# Tuning an antibody Fv against an acyl carrier protein

The target, an acyl carrier protein from Actinomycetes: MTPQKARELAALSLEMVAPNIDTARVGWDADLREDLGLDSLDFLSFVEGLSDESGLRIEEDDYPELFTLNGCVAYLTRQA

The starting antibody Fv: VH: QVQLQQWGAGLLKPSETLSLTCGVYGETLRRYIWSWVRQPPGKRLEWIGEIFGSGSTNYHPSLKSRVTISLDMSKNQFSLNLTSVTAADTAVYFCARSGFSIYDALDPWGQGTLVTVSS VL: DIQMTQSPSFVSASVGDRVTITCRASQGIKNNLAWYQQKPGKAPKLVIYAASNLQSGVPSRFSGSGSGTEFTLTISSLQPEDFATYYCQHDYTLSSFGQGTKLEIK

Structure prediction before any mutation:
Amino acid sequence: MTPQKARELAALSLEMVAPNIDTARVGWDADLREDLGLDSLDFLSFVEGLSDESGLRIEEDDYPELFTLNGCVAYLTRQA
Amino acid sequence: QVQLQQWGAGLLKPSETLSLTCGVYGETLRRYIWSWVRQPPGKRLEWIGEIFGSGSTNYHPSLKSRVTISLDMSKNQFSLNLTSVTAADTAVYFCARSGFSIYDALDPWGQGTLVTVSS
Amino acid sequence: DIQMTQSPSFVSASVGDRVTITCRASQGIKNNLAWYQQKPGKAPKLVIYAASNLQSGVPSRFSGSGSGTEFTLTISSLQPEDFATYYCQHDYTLSSFGQGTKLEIK
């Protein structure tokens, strides 16, 4: 997908699990778990949202790149 | 399940602004990508542009200076404004839904609105 | 911009015929291609998505194939209700449509 679609999807997916976080103000290199406070279930729900909306099968080996929004954008633009 | 219904004025004079609205039923605007497509009589489909649930837009380069697509989240509607119309803008205008996946195409579509620009 | 070119622009065919319509992209679009059927006065209907996937409710006589730059829509045994205009479309970048293929009875 285009970088623009990837950014929109990453922001949407984070909003769905953590509606308090303003993606216009958050650092996109911030760690979703350590810096933004997502627990294990929140992170898995976030990845599920990315997978469902993109149509990609996301494997556990892919998760390290998905701990930041910019990592998600790079993953989505490369894979989709 | 998801349905799109569209409305707006169908007869315009040159230089007026085309204004159409698409109501979305069965899904929130936030989740998908929302598009406008037009078809001049007897001619091919022309993609106009799209809007994301965030309010970000993409427009066809030939129309970018005249087109605005907007959201109204409270009414679950999105709209098309096209300024400075001429006879070349006479077409049936459609709204449609798309998504982020290659498995998402334009589906469903609105019923279409014929807009005629008189001389 | 990625340009989509359909061929032929016009097909005259009889009920029961096999029809093949081609769509070419000016750049690689992987399988980001959809096919639509449009009858006069109606909105287009999705037939094929992701180059080869049949939309729910579309008869199995419709099939799509191809990837990259070259794609085909095939109707294996033409029925009276299949006479329409067919469009290909991509959204790999900013979306665009092919010019259409009008399929007429004869």

Antibody residues are labelled HC (heavy chain) or LC (light chain) and numbered sequentially along each chain, while unlabelled residues belong to the target. The site combines a helical face running from Gln4 to Glu15 with a neighbouring patch around Glu53, Ser54 and Gly55. The starting Fv meets it mostly through the heavy-chain loops.

All structures and binding outcomes here are a model's predictions, not measurements. Each design is built on, and compared with, the best one so far: the parent.

## The CDR-H3 loop

HC Phe100Leu + HC Tyr103Leu comes out far behind in the prediction. In the parent, HC Phe100 lies against Lys5, Glu8, Leu9, Leu12 and Glu53, and HC Tyr103 rests on Gly55. With both rings gone, the model cannot place the antibody reliably. Leucine may be too small to span those surfaces, though either mutation could be responsible.

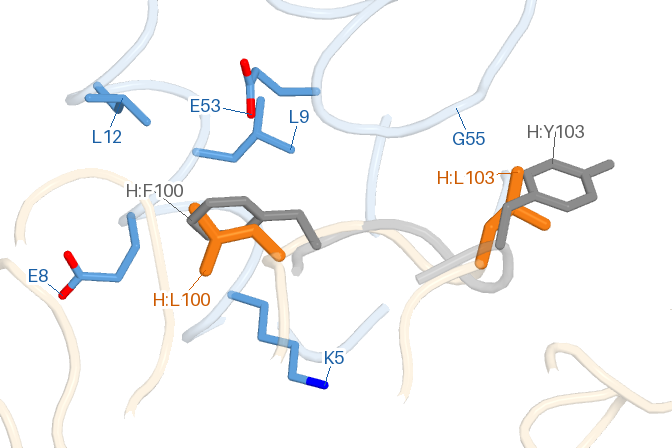
HC Phe100Leu + HC Tyr103Leu by Lys5, Glu8, Leu9, Leu12, Glu53 and Gly55, with old side chains gray, new ones orange and target residues blue. Only one of the repeated predictions is pictured each time, with dashes for its possible hydrogen bonds; only those that persist from model to model count as bonds in the text.

With HC Asp104Gly, computed binding drops sharply and the pose becomes uncertain. The aspartate only grazes Glu53, so its contacts do not explain the result. A flexible glycine may loosen the loop.

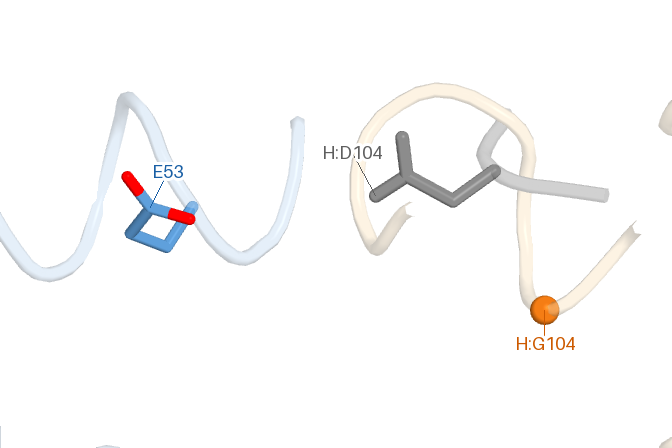
HC Asp104Gly near Glu53, laid onto the parent's pose.

HC Ser101Gln + HC Asp104Tyr is a large predicted loss, again without a dependable pose. In the parent, HC Ser101 pairs its backbone with that of Glu53, sits against Ser54 and hydrogen-bonds to the Ser54 backbone. The design may disturb this arrangement, or it may simply miss HC Asp104.

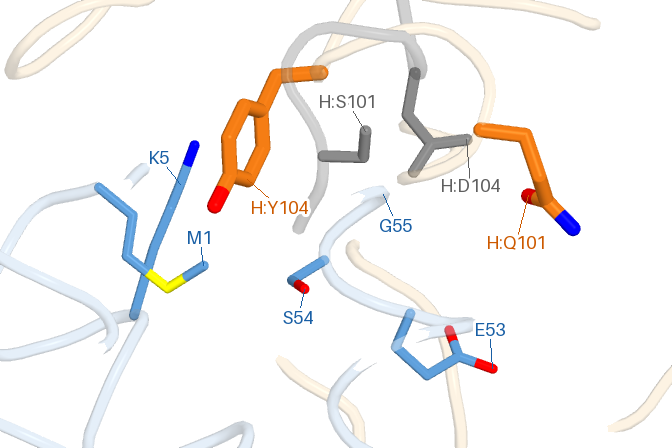
HC Ser101Gln + HC Asp104Tyr by Met1, Lys5, Glu53, Ser54 and Gly55, laid onto the parent's pose.

## Around Gln4, Lys5 and Glu8

LC Asp91Leu is expected to reduce affinity. The aspartate in CDR-L3 forms a salt bridge with Lys5, whereas leucine hardly reaches it. A hydrocarbon side chain offers nothing to the lysine's positive charge, which probably accounts for the loss.

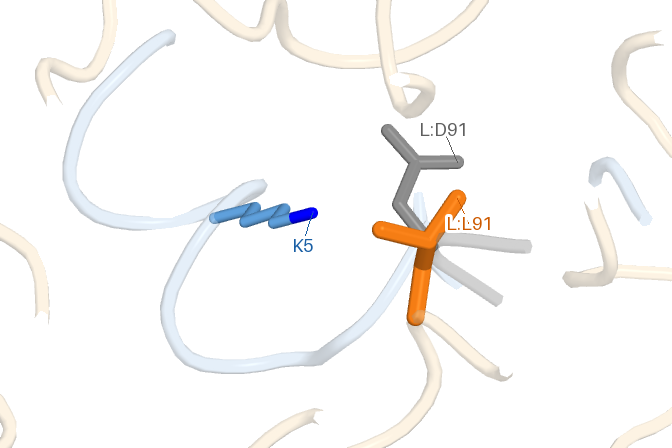
LC Asp91Leu beside Lys5.

HC Asn58Tyr is also inferior by the score. In CDR-H2, a hydrogen bond to Gln4 gives way to plain packing, and nearby HC Phe52 loses its own contact with Gln4. The compact amide seems a better partner for this glutamine than a bulky ring.

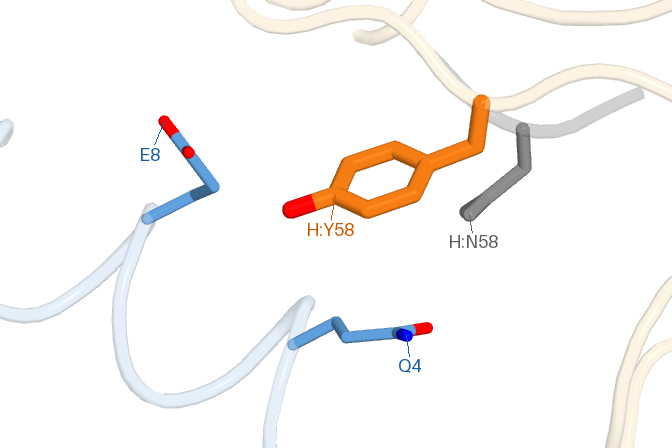
HC Asn58Tyr near Gln4 and Glu8.

HC Phe52Tyr + HC Phe100Tyr comes out ahead in the prediction and becomes the parent. HC Tyr52 still covers Gln4, Lys5 and Glu8, while HC Tyr100 keeps Lys5, Glu8, Leu9 and Leu12 but lets go of Glu53. Hydroxyl-bearing rings may suit this partly charged surface, but neither makes a new hydrogen bond to it, and their contributions cannot be separated.

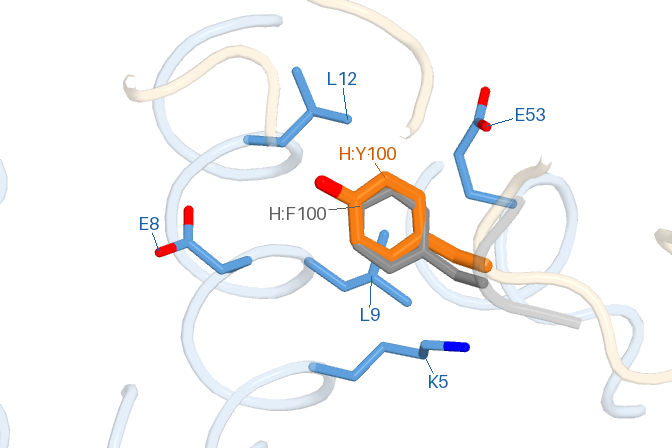
HC Phe100Tyr among Lys5, Glu8, Leu9, Leu12 and Glu53.

## The target's tail and the surrounding contacts

LC Lys30Arg leaves computed binding about level, so the parent stays. The CDR-L1 lysine brushes Arg78, Gln79 and Ala80 at the target's C-terminus, and arginine brushes only the last two. Swapping one long cation for another apparently matters little at so loose a contact.

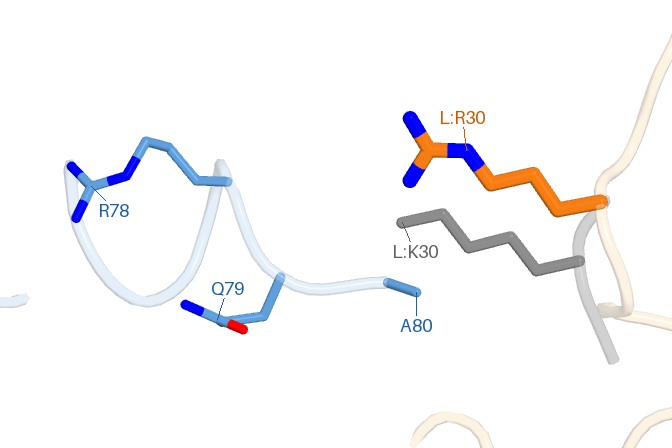
LC Lys30Arg near Arg78, Gln79 and Ala80.

HC Ser54Asn brings a predicted loss. Asparagine keeps the serine's hydrogen bond to Glu8 and even adds packing against it, so the contacts give no clear reason. The smaller serine may fit this CDR-H2 turn more comfortably.

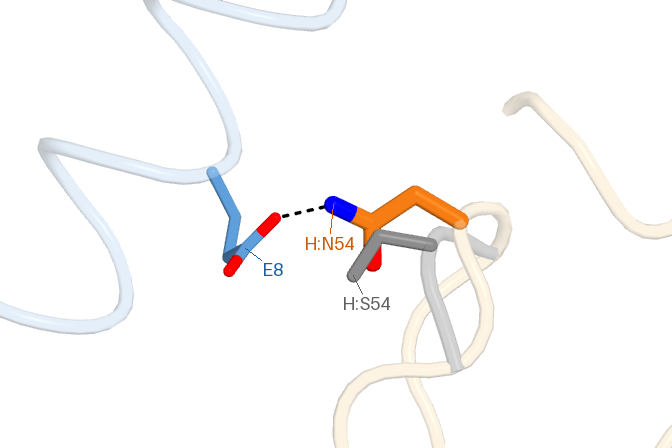
HC Ser54Asn beside Glu8.

HC Tyr103Phe roughly ties with the parent by the score and is not kept. Phenylalanine settles onto Gly55, which the tyrosine now only skims, but HC Ser101 loses its backbone hydrogen bond with Glu53. The two effects may cancel.

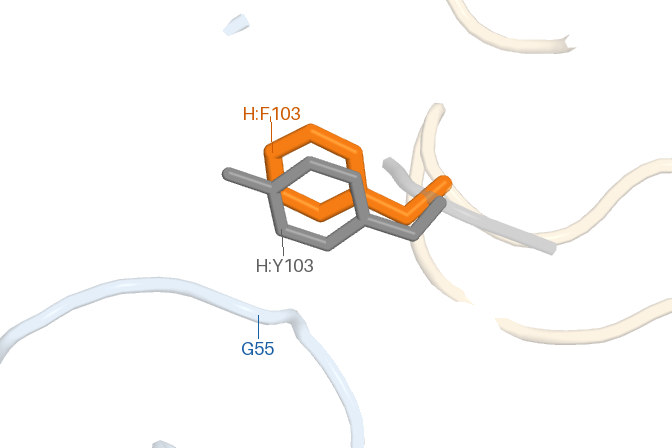
HC Tyr103Phe beside Gly55.

## The leucine patch and its acidic neighbours

For HC Arg31His + HC Tyr100Leu + LC Lys30Gly + LC Gln55Glu, computed binding goes down steeply. HC His31 leans on Leu12 but gives up the arginine's salt bridge with Glu53. HC Leu100 reaches only Glu8 and Leu9, missing Lys5 and Leu12. LC Gly30 loses a faint hold on the tail, and LC position 55 has no lasting contact either way. The heavy-chain mutations are the likelier causes, though neither is tested alone.

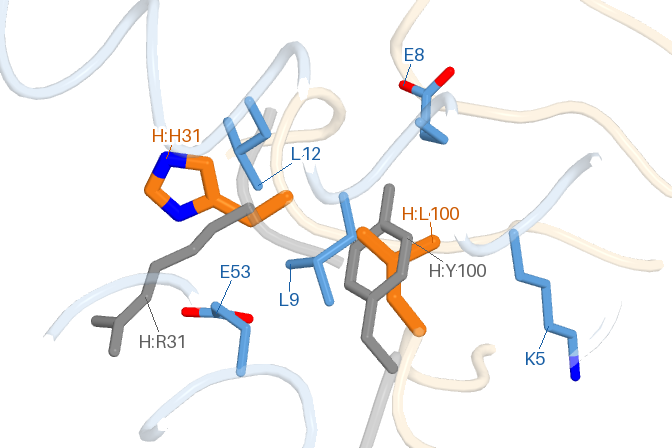
HC Tyr100Leu + HC Arg31His by Lys5, Glu8, Leu9, Leu12 and Glu53.

HC Ser101Phe on its own is expected to reduce affinity greatly, and the model finds no convincing pose. The serine holds a backbone hydrogen bond with Glu53, and a rigid, nonpolar ring may be hard to fit so close to the target's main chain.

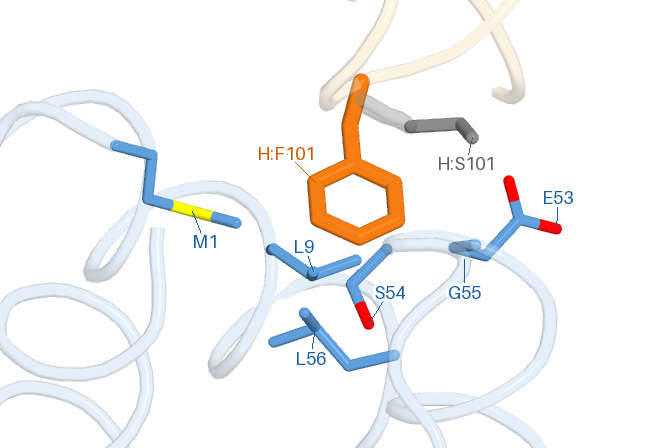
HC Ser101Phe by Met1, Leu9, Glu53, Ser54, Gly55 and Leu56, laid onto the parent's pose.

HC Arg30Asp + HC Arg31Ser + HC Ser54Gly + HC Tyr100Lys falls far behind in the prediction, with no trustworthy placement. It removes the CDR-H1 arginines that pair with Glu15 and Glu53, a hydroxyl that bonds to Glu8, and the ring over Leu9 and Leu12. It also puts a negative charge where Glu15 had a positive partner. Any of these could hurt.

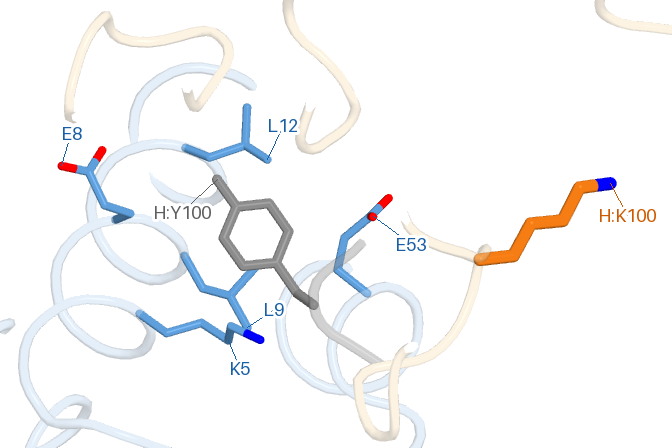
HC Tyr100Lys by Lys5, Glu8, Leu9, Leu12 and Glu53, laid onto the parent's pose.

## From Lys5 to the Ser54 patch

HC Ser98Glu + HC Ala105Ser + LC Lys30Arg + LC Thr93Asp is a predicted gain, and all four mutations carry forward. HC Glu98 forms a salt bridge with Lys5, where serine had no stable contact. LC Arg30 now rests on Ala80, and HC Tyr100 picks up Glu53. HC Ser105 and LC Asp93 make no lasting contact. The new charge pair is a plausible cause, especially as LC Lys30Arg was neutral alone, but it is not isolated.

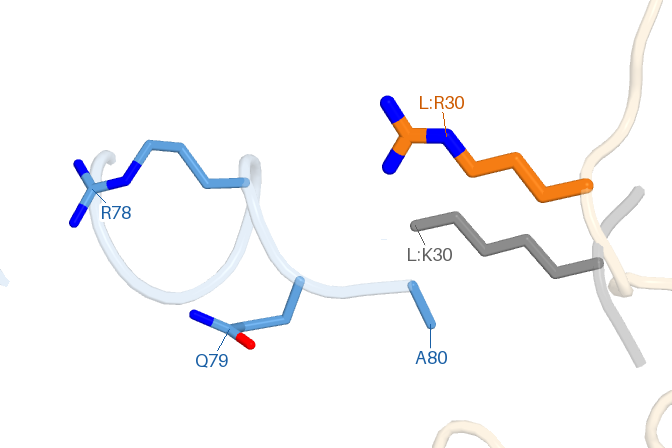
LC Lys30Arg by Arg78, Gln79 and Ala80.

HC Arg30Lys + HC Tyr52Arg + HC Ile102Met + HC Tyr103Val is far inferior by the score, and its pose is unresolved. In the parent, HC Arg30 lies along Leu12 and pairs with Glu15, HC Tyr52 covers Gln4, Lys5 and Glu8, and HC Tyr103 skims Gly55. HC Ile102 nestles against Leu56 and Ala80 while bonding backbone to backbone with Ser54. An arginine near Lys5 could be repelled, and methionine may fit less snugly than branched isoleucine, but the blame cannot be assigned.

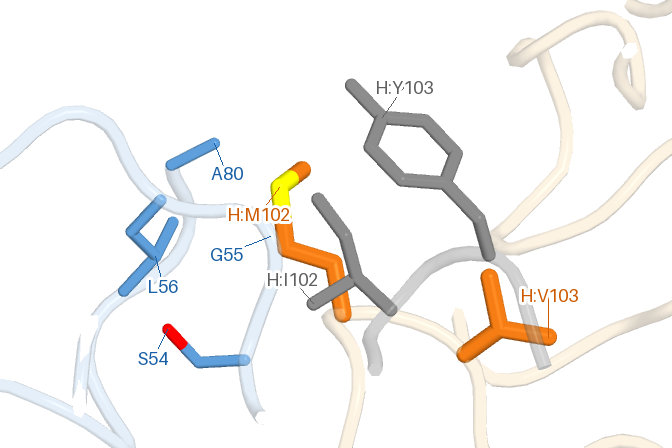
HC Ile102Met + HC Tyr103Val by Ser54, Gly55, Leu56 and Ala80.

With HC Ser101Arg, computed binding goes up, and the mutation is kept. The backbone bond with Glu53 survives, and packing on Ser54 replaces the serine's hydrogen bond there. HC Ile102 gains Met1 and Gln79, and HC Tyr103 reaches Ala80. Size alone therefore seems not to explain the losses with phenylalanine, or with glutamine alongside HC Asp104Tyr, in earlier parents. Arginine's flexibility and positive charge may suit this acidic neighbourhood, although it forms no salt bridge.

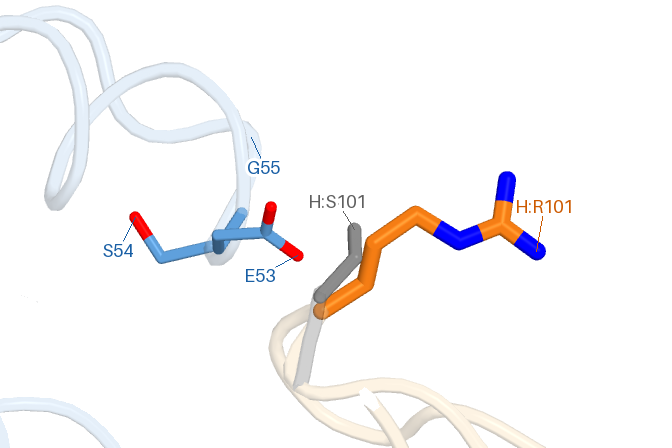
HC Ser101Arg beside Glu53, Ser54 and Gly55.

## What the target wants

The best design carries HC Phe52Tyr + HC Ser98Glu + HC Phe100Tyr + HC Ser101Arg + HC Ala105Ser + LC Lys30Arg + LC Thr93Asp. It comes out far ahead of the start in the prediction, with a confidently modelled interface.

Its sequence: VH: QVQLQQWGAGLLKPSETLSLTCGVYGETLRRYIWSWVRQPPGKRLEWIGEIYGSGSTNYHPSLKSRVTISLDMSKNQFSLNLTSVTAADTAVYFCAREGYRIYDSLDPWGQGTLVTVSS VL: DIQMTQSPSFVSASVGDRVTITCRASQGIRNNLAWYQQKPGKAPKLVIYAASNLQSGVPSRFSGSGSGTEFTLTISSLQPEDFATYYCQHDYDLSSFGQGTKLEIK

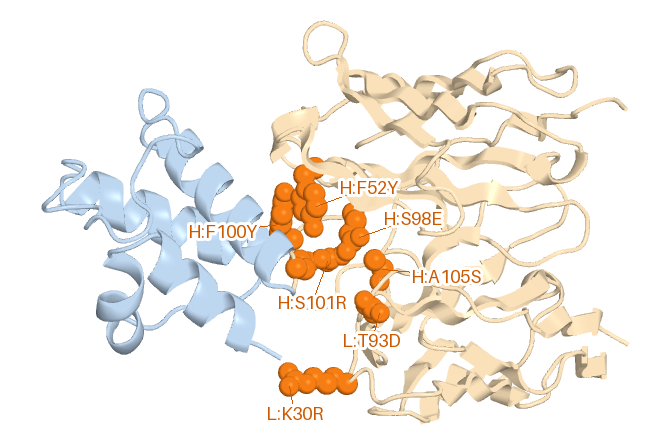
The whole final complex, with the target pale blue, the antibody pale orange and side chains that differ from the start as orange spheres.

The predictions favor aromatic rings on the helical face, with HC Tyr52 over Gln4, Lys5 and Glu8, and HC Tyr100 extending across Leu9 and Leu12. Around them they favor matched charges: LC Asp91 and HC Glu98 for Lys5, HC Arg30 for Glu15, and HC Arg31 for Glu53. Small polar side chains complete this face, with HC Ser54 and HC Ser56 bonding to Glu8 and HC Asn58 to Gln4. At the neighbouring patch, HC Arg101 and HC Ile102 pair their backbones with Glu53 and Ser54, and the isoleucine packs among Met1, Leu56, Gln79 and Ala80.

The single mutations argue against leucine at LC 91, tyrosine at HC 58, asparagine at HC 54, phenylalanine at HC 101 and glycine at HC 104, even though that last position scarcely meets the target. Losing the ring at HC 100 or the CDR-H1 arginines also looks risky, although that evidence comes only from combined mutations.